# Designing a minibinder for a bacterial Hint domain

A surface of strands and loops poses a double problem for a helical partner: exposed rings and aliphatic side chains need to be covered, while nearby backbone groups need hydrogen bonds to replace those lost with water. The site considered here, on a bacterial Hedgehog/Intein (Hint) domain-containing protein, presented both to an 88-residue minibinder. Nothing was measured in a laboratory; structures were predicted, and every effect was judged by computation.

Target sequence: MATLLPRDSDNTPIPAVRLKSGGAHALTAGATSSRNATAFDDDTRIVSVCATAPVYIAFGDASVVATTADHYFPANLYYDFCIGGDRVAHYTHMAVLRVGSEDCAVYVSEKE

Starting binder: SYYLRREVKNQLLDKLDQMAEQDDLSAEEMYKIMYRRLKKIQHLMSYYDIKKSYSELLYLLNEMVHDPSFSAYDFLRRMRAFVNYHFQ

A model of the two together, with the target as the first chain:
């Protein structure tokens, strides 16, 4: 049975995903790269990311490192990223690195 | 709907034109202004228009961060082209 989702201005249901229980990660983006301590679940296909200040991010395995050449993610954006799925490599970790001179928080939510 | 998409297009182009008239805006400031405008009008937008618009904005921000030659004129040109093509 299809869920009764809210509709956009073209009368198309807005896709929404559920927050995965136990899937919340809080990271500190500091002067050196850091990443989530607990791997994302093997079946997680989508994560949402929000940062309190600009950061560089990189997805990968348990050894992933974020550098200034990696993806710039602005403050106060809540954005969904695909980290797996059919014919898509599965990522277990997200690395973060601060852009500015102050440490900041990055929150990652696994979706189901 | 067609009428809502045209309204969104006009509001975005109007904001881009307003920014073009200001001599002192950096590309980063233009990004922030466009981000705020999108947040304000996204209730008028389809899911696909919302996702495409934020995706383009994030893409241009990454180009600005990684390309030292990326200017405010580049931001305006690219964003205007996106709006005209996507919301045509």
């Amino acid at each position: 049975m299809a869920t009764l989702l809210p509709r956009d201005s073209d009368n198309t249901p807005i896709p929404a995903v559920r927050l995965k229980s136990g899937g919340a990660h809080a990271l500190t983006a500091g002067a050196t790269s850091s990443r989530n301590a607990t791997a994302f679940d093997d079946d997680t296909r989508i994560v949402s990311v929000c940062a309190t200040a600009p950061v560089y991010i990189a997805f990968g395995d348990a050894s992933v490192v974020a550098t200034t050449a990696d993806h710039y993610f602005p403050a106060n954006l809540y954005y969904d990223f695909c980290i797996g799925g059919d014919r898509v490599a599965h990522y277990t970790h997200m690395a973060v690195l601060r852009v500015g001179s102050e440490d900041c928080a990055v929150y990652v939510s696994e979706k189901e | 709907s067609y009428y809502l998409r045209r309204e969104v297009k006009n509001q975005l182009l109007d904001k881009l034109d307003q920014m073009a008239e200001q001599d002192d805006l950096s590309a980063e400031e233009m990004y922030k202004i466009m981000y705020r405008r999108l947040k304000k009008i996204q209730h008028l937008m389809s899911y696909y228009d919302i996702k495409k618009s934020y995706s383009e904005l994030l893409y241009l921000l990454n180009e600005m961060v990684h390309d030292p030659s990326f200017s405010a004129y580049d931001f305006l040109r690219r964003m205007r082209a996106f709006v005209n093509y996507h919301f045509q």

The binder's second and third helices lay across a patch formed by target Tyr72, Pro74, Leu77 and Tyr79. The turn between them met the target's polar Asp8–Ser9–Asp10 loop. Each candidate was made by replacing binder residues in the best design so far, and was compared with that design.

1. The first candidate combined p.Leu4Val and p.Leu58Ile. Leu4, in helix 1, grazed target Ser9, while Leu58, in helix 3, rested against target Pro74, Leu77 and Tyr79. It ranked worse than the start, and no reliable complex emerged. Branching nearer the backbone may have spoiled the fit at position 58.

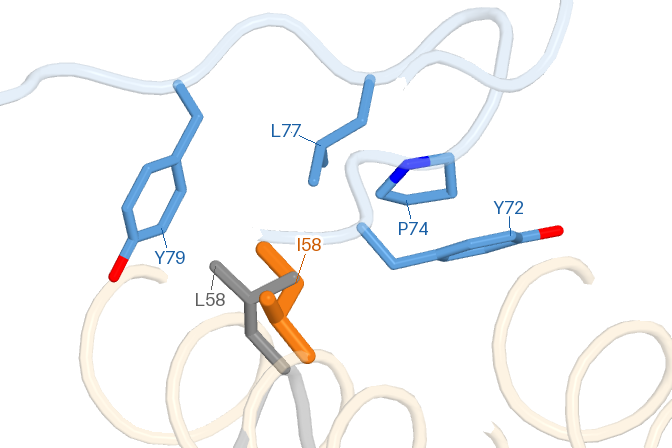
Binder p.Leu58Ile (old side chain gray, new orange) with target Tyr72, Pro74, Leu77 and Tyr79 (blue). Only one of the repeated predictions is pictured each time, with dashes for its possible hydrogen bonds; a bond that most other predictions lack is treated as absent in the text.

2. Next came p.Ser46Asn and p.Leu61Tyr. Ser46, in the turn, touched target Asp10 and made a backbone hydrogen bond to Ser9; Leu61, in helix 3, covered target Tyr72 and Pro74. Predicted affinity was far lower. The binder could not be placed with confidence, perhaps because a phenol ring was too bulky at 61.

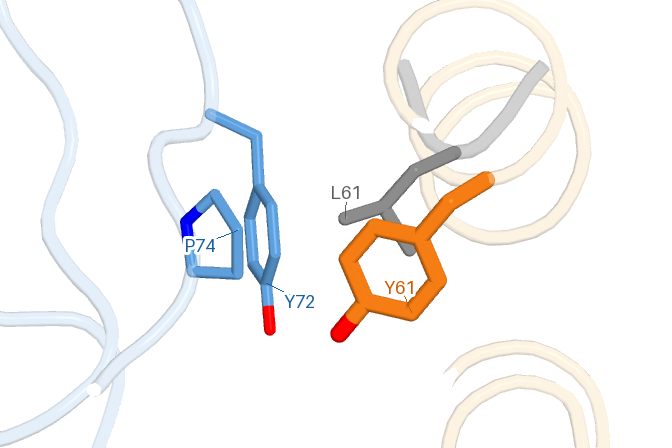
Binder p.Leu61Tyr, overlaid on the earlier pose, with target Tyr72 and Pro74.

3. The replacements p.Tyr47Leu and p.Asn62Phe both fell in helix 3. Tyr47 leaned on target Pro15 and bonded through its backbone to Asp8; Asn62 lay against target Tyr72 and hydrogen-bonded to its backbone. The candidate scored far below the start, with no dependable arrangement. Phenylalanine's side chain cannot form that hydrogen bond, a plausible cost.

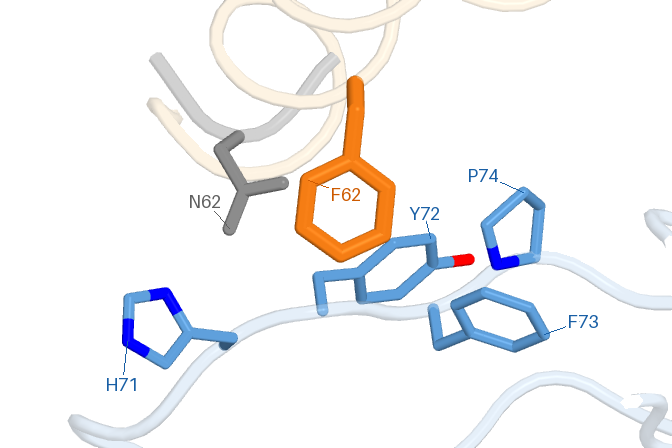
Binder p.Asn62Phe, overlaid on the earlier pose, with target His71 through Pro74.

4. With p.Leu58Tyr and p.Leu61Trp, both leucines contacting target Pro74 became aromatic. This candidate ranked far worse. Its contacts were uncertain, but two large rings may have held helix 3 away from the surface.

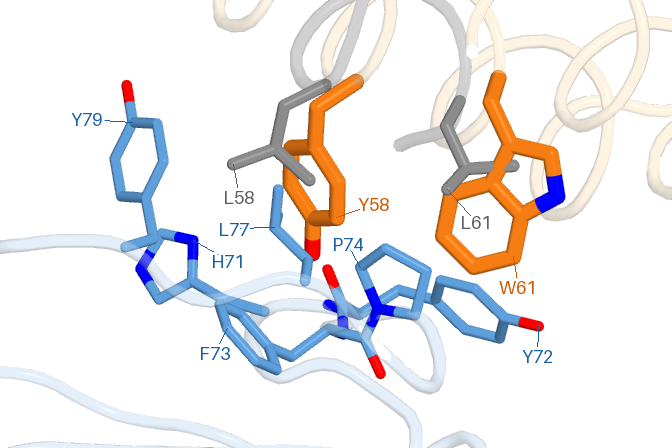
Binder p.Leu58Tyr and p.Leu61Trp, superimposed near target Tyr72, Pro74, Leu77 and Tyr79.

5. This candidate carried p.Leu44Arg and p.His66Asn. The backbone of Leu44, in helix 2, bonded to target Ser9; His66, in helix 3, touched target Ala69 and bonded to the Asp70 backbone. Predicted affinity was much lower, and the geometry unresolved. Asparagine can form hydrogen bonds, but may not have replaced the ring's packing.

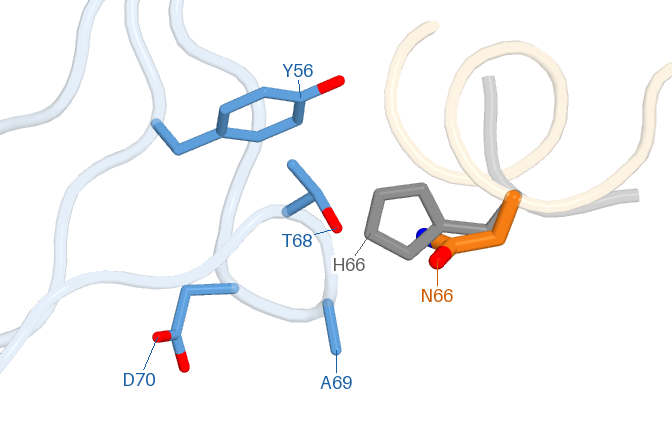
Binder p.His66Asn, superimposed near target Tyr56, Ala69 and Asp70.

6. Three replacements came together: p.Tyr31Met, p.Ser46Asp and p.His66Phe. Tyr31, in helix 2, covered target Pro74, Ser46 adjoined target Asp10, and His66 bonded to target Asp70. The result scored far below the start and lacked a credible pose. Repulsion between aspartates and the loss of histidine's hydrogen bond were both possible causes.

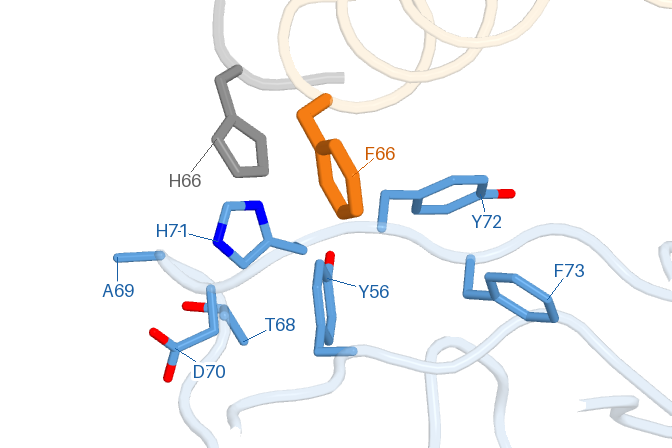
Binder p.His66Phe, superimposed near target Tyr56, Ala69, Asp70 and Tyr72.

7. The pair p.Leu58Phe and p.Val65Leu enlarged two helix 3 residues, the first facing target Pro74, Leu77 and Tyr79, the second target Tyr72. The candidate ranked far worse. No trustworthy complex formed, suggesting little spare room at one or both positions.

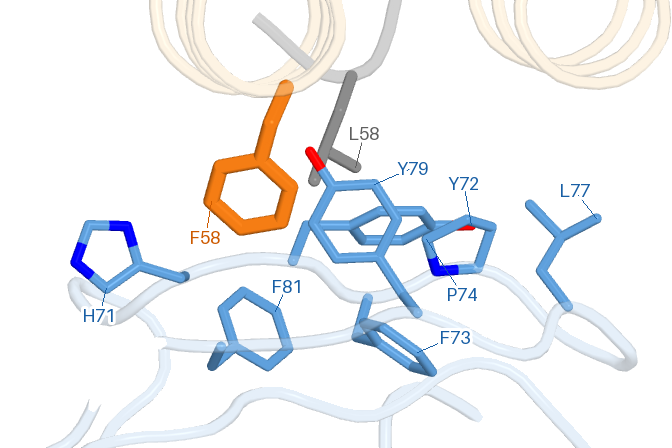
Binder p.Leu58Phe with target Tyr72, Pro74, Leu77 and Tyr79.

8. Here p.Tyr31Leu removed the ring over target Pro74, and p.Asn62Met removed the amide bonded to the target's Tyr72 backbone. Predicted affinity was far lower, with no settled placement. Hydrophobic surface alone probably could not substitute for the ring, the hydrogen bond, or both.

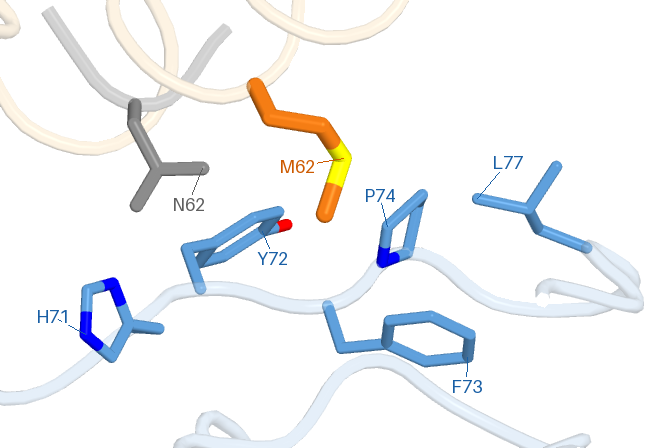
Binder p.Asn62Met, superimposed near target His71, Tyr72 and Pro74.

9. The replacements p.Ser46His and p.Leu61Met altered the serine beside target Ser9 and Asp10 and the leucine over target Tyr72 and Pro74. The candidate scored far below the start. Its contacts could not be assigned; histidine may have disturbed the turn, or flexible methionine may have packed less well.

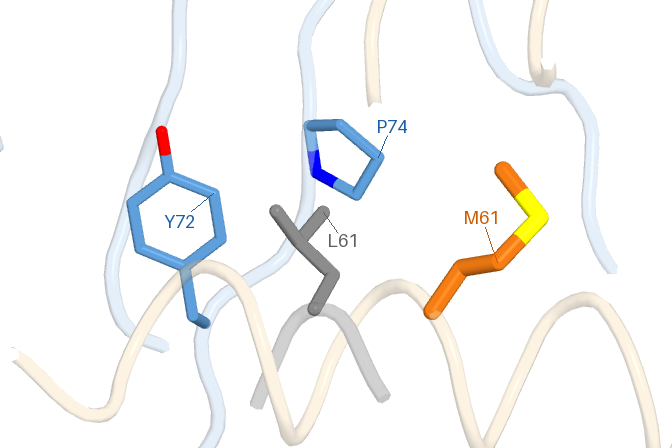
Binder p.Leu61Met, superimposed near target Tyr72 and Pro74.

10. Another candidate joined p.Tyr35Met, p.Ser46Met and p.Tyr47Arg. Tyr35, in helix 2, touched target Leu77 and bonded to the Asn76 backbone, while the other two engaged target Asp8 through Asp10 and Pro15. It ranked far worse and found no convincing orientation. Losing two rings plausibly weakened both contact regions.

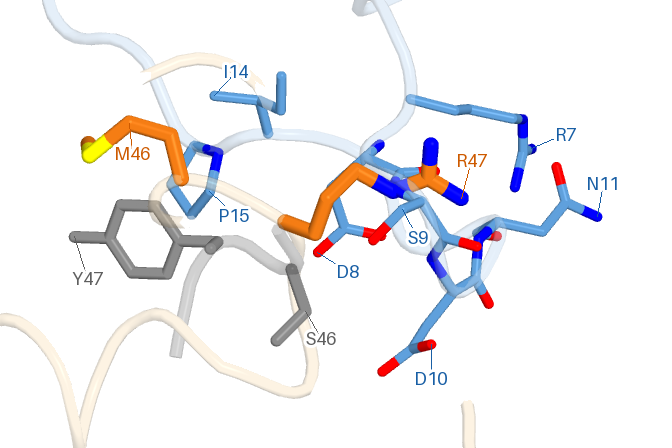
Binder p.Tyr47Arg and p.Ser46Met, superimposed near target Asp8, Ser9, Asp10 and Pro15.

11. In this candidate, p.Tyr31Phe removed the hydroxyl from the ring over target Pro74, and p.Ser53Ala changed a helix 3 residue with no lasting target contact. Predicted affinity was higher, and both replacements were carried forward. Phe31 reached target Leu77 as well as Pro74. A less polar ring may have suited this patch, although alanine, still out of contact, could have helped by stabilizing its helix.

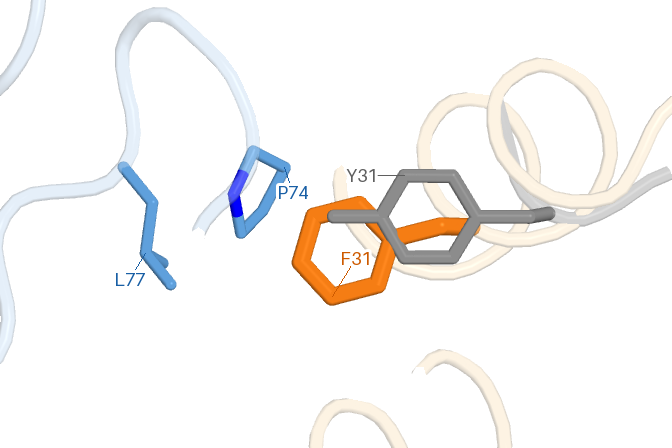
Binder p.Tyr31Phe with target Pro74 and Leu77.

12. The replacements p.Leu44Ser, p.Ser46Arg and p.Leu61Trp changed two residues whose backbones bonded to target Ser9, along with the leucine over target Tyr72 and Pro74. The candidate scored far below the best design so far. Its pose was unreliable; a distorted turn or crowding by tryptophan could have been responsible.

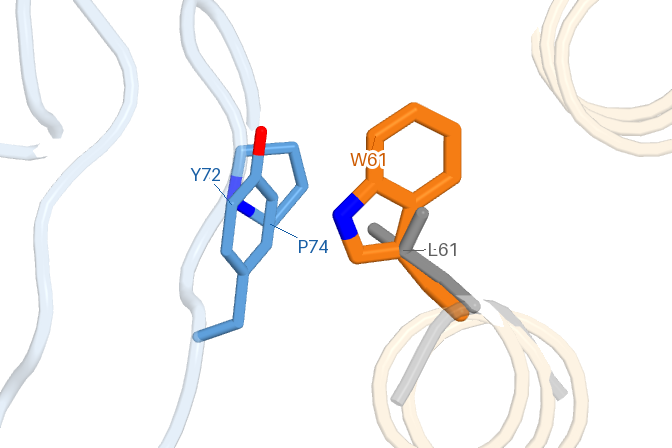
Binder p.Leu61Trp with target Tyr72 and Pro74.

13. Next were p.Gln42Glu, p.Tyr54Leu and p.Arg77Glu, in helices 2, 3 and 4. Tyr54 brushed target Tyr79, and the others had no persistent contact. The candidate ranked better and became the best design so far. Leu54 settled against target Leu77 and Tyr79, plausibly extending the hydrophobic contact. Neither glutamate engaged the target, but an effect of their charge could not be excluded.

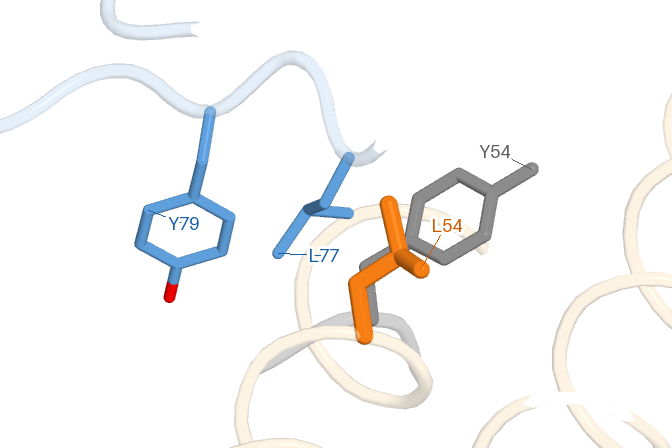
Binder p.Tyr54Leu with target Leu77 and Tyr79.

14. Two arginines entered through p.His66Arg and p.Asn84Arg. His66 now touched target Tyr56 and Ala69 while bonding to the Asp70 backbone; Asn84, in helix 4, had no regular target partner. Predicted affinity was lower. Arg66 bonded to the target's Ala69 and Asp70 backbones but lost the packing, and Arg84 stayed unengaged. Binder Glu28 gained contacts with target Pro74 and Ala75, and binder Lys51 a salt bridge to target Asp80, while binder Met45 lost its backbone bond to target Ser9. The ring's fit may have mattered more than the added polar contacts.

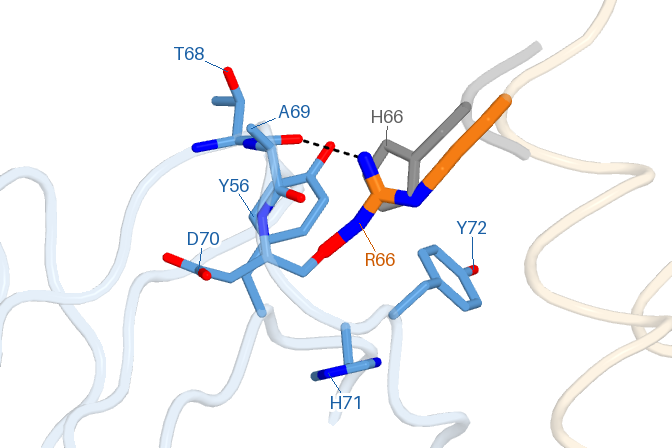
Binder p.His66Arg with target Tyr56, Ala69 and Asp70.

15. Helix 3 received p.Tyr47Val, p.Leu61Lys and p.Val65Met. Tyr47 had covered target Ile14 and Pro15, and the other two both touched target Tyr72. The candidate ranked far worse, leaving no interpretable complex. Burying a lysine charge and removing the ring were likely liabilities.

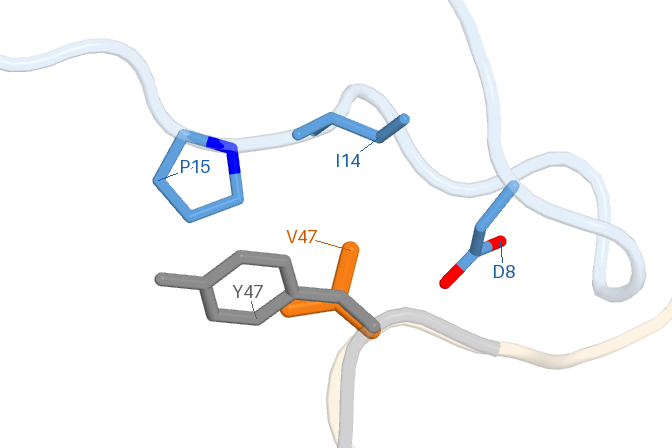
Binder p.Tyr47Val, superimposed near target Asp8, Ile14 and Pro15.

16. This candidate combined p.Ser55Asp, p.Leu61Ile and p.Arg80Gln. Ser55, in helix 3, skimmed target Tyr79, Leu61 covered target Tyr72 and Pro74, and Arg80, in helix 4, made no stable contact. It scored about level with the best design so far and was not kept. Asp55 hydrogen-bonded to target Tyr79, whereas Ile61 retained only target Tyr72. Bonds from binder Glu28 to target Tyr72, and from binder Leu44 and Met45 to target Ser9, disappeared. Gains and losses may have cancelled.

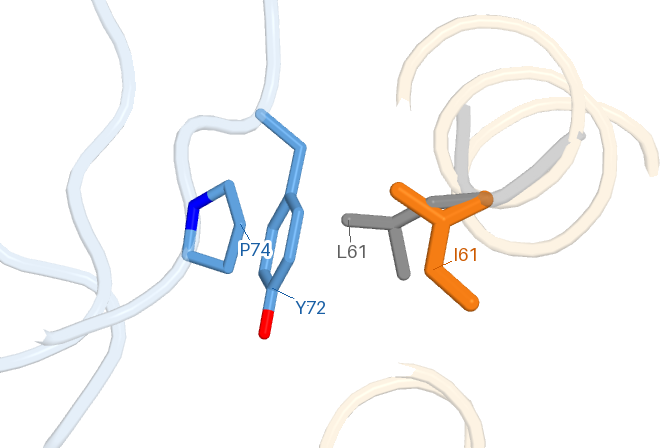
Binder p.Leu61Ile with target Tyr72 and Pro74.

17. Here p.Tyr47Phe, at the ring over target Ile14 and Pro15, accompanied p.Leu61Ile, at the leucine over target Tyr72 and Pro74. Predicted affinity was higher, and both were retained. Phe47 kept target Pro15 and the backbone bond to Asp8, while Ile61 touched only target Tyr72. Binder Ser1 gained a backbone bond to target Asp10, and binder Glu28 lost its bond to target Tyr72. These contacts did not clearly explain the improvement.

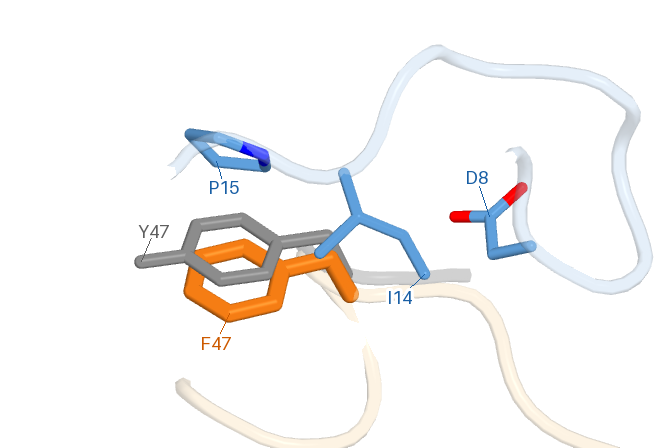
Binder p.Tyr47Phe with target Asp8, Ile14 and Pro15.

18. The replacements p.Phe31Ser, p.Tyr35Met and p.Asn62Ile removed two rings from the target's Pro74–Leu77 patch and the amide bonded to its Tyr72 backbone. The candidate scored far below the best design so far. No firm pose remained, probably because packing and hydrogen bonding were sacrificed together.

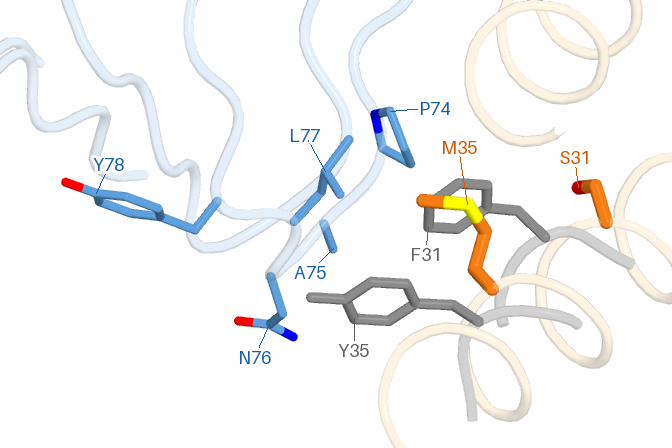
Binder p.Phe31Ser and p.Tyr35Met, superimposed near target Pro74, Asn76 and Leu77.

19. In this candidate, p.Ala27Pro changed a helix 2 residue with no sustained contact, and p.Phe47Tyr restored the hydroxyl on the ring over target Pro15. It ranked about the same and was not adopted. Pro27 stayed unengaged, Tyr47 regained target Ile14, and binder Ser1 lost its bond to target Asp10. Either ring appeared acceptable at 47.

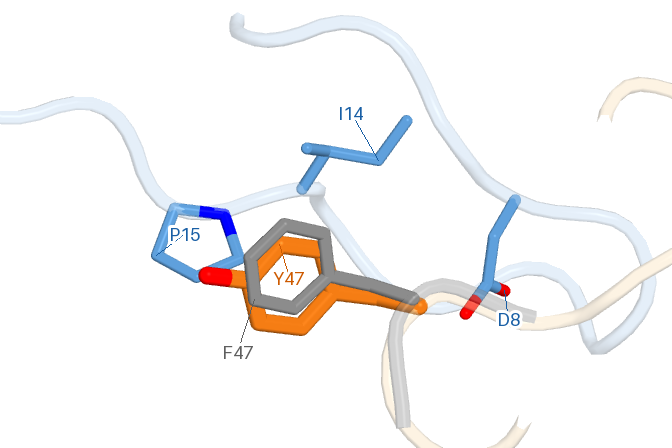
Binder p.Phe47Tyr with target Asp8, Ile14 and Pro15.

Candidate 17 was the best overall and ranked far better than the start. It carried p.Tyr31Phe, p.Gln42Glu, p.Tyr47Phe, p.Ser53Ala, p.Tyr54Leu, p.Leu61Ile and p.Arg77Glu.

Final binder: SYYLRREVKNQLLDKLDQMAEQDDLSAEEMFKIMYRRLKKIEHLMSFYDIKKALSELLYLINEMVHDPSFSAYDFLERMRAFVNYHFQ

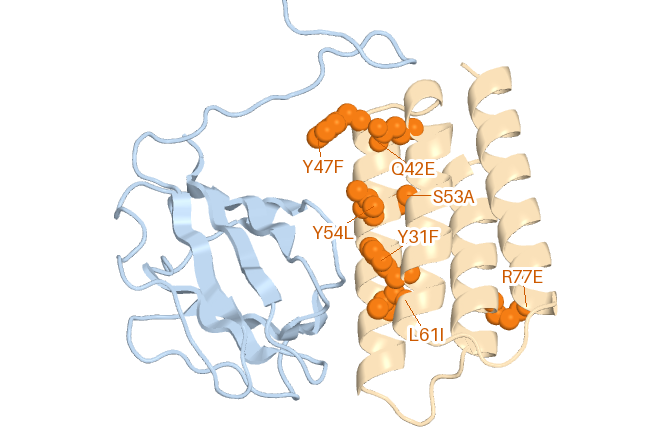
The final complex, with the target pale blue, the binder pale orange and side chains differing from the start as orange spheres.

For this target, the predictions favored compact aliphatic side chains along helix 3: binder Leu58, leucine or isoleucine at 61, and Val65, spread over target Tyr72, Pro74, Leu77 and Tyr79. Binder Leu54 arrived in an improved candidate, although its packing was not among the final design's steady contacts. Rings were favored around this core, with binder Phe31 and Tyr35 at the same patch and phenylalanine or tyrosine at 47 against target Pro15. The polar anchors were binder Asn62 and His66, bonded to target backbone, and the turn containing binder Leu44 and Ser46, set against target Ser9 and Asp10.

The predictions disfavored candidates with aromatic bulk at binder 58 or 61, lysine at 61, no ring at 31, 35 or 47, or any tested replacement at 44, 46, 58, 62, 65 or 66. Because replacements always came in groups, these preferences remained inferences about individual positions. Higher predicted affinity accompanied modest hydrophobic adjustments that left the anchoring residues in place.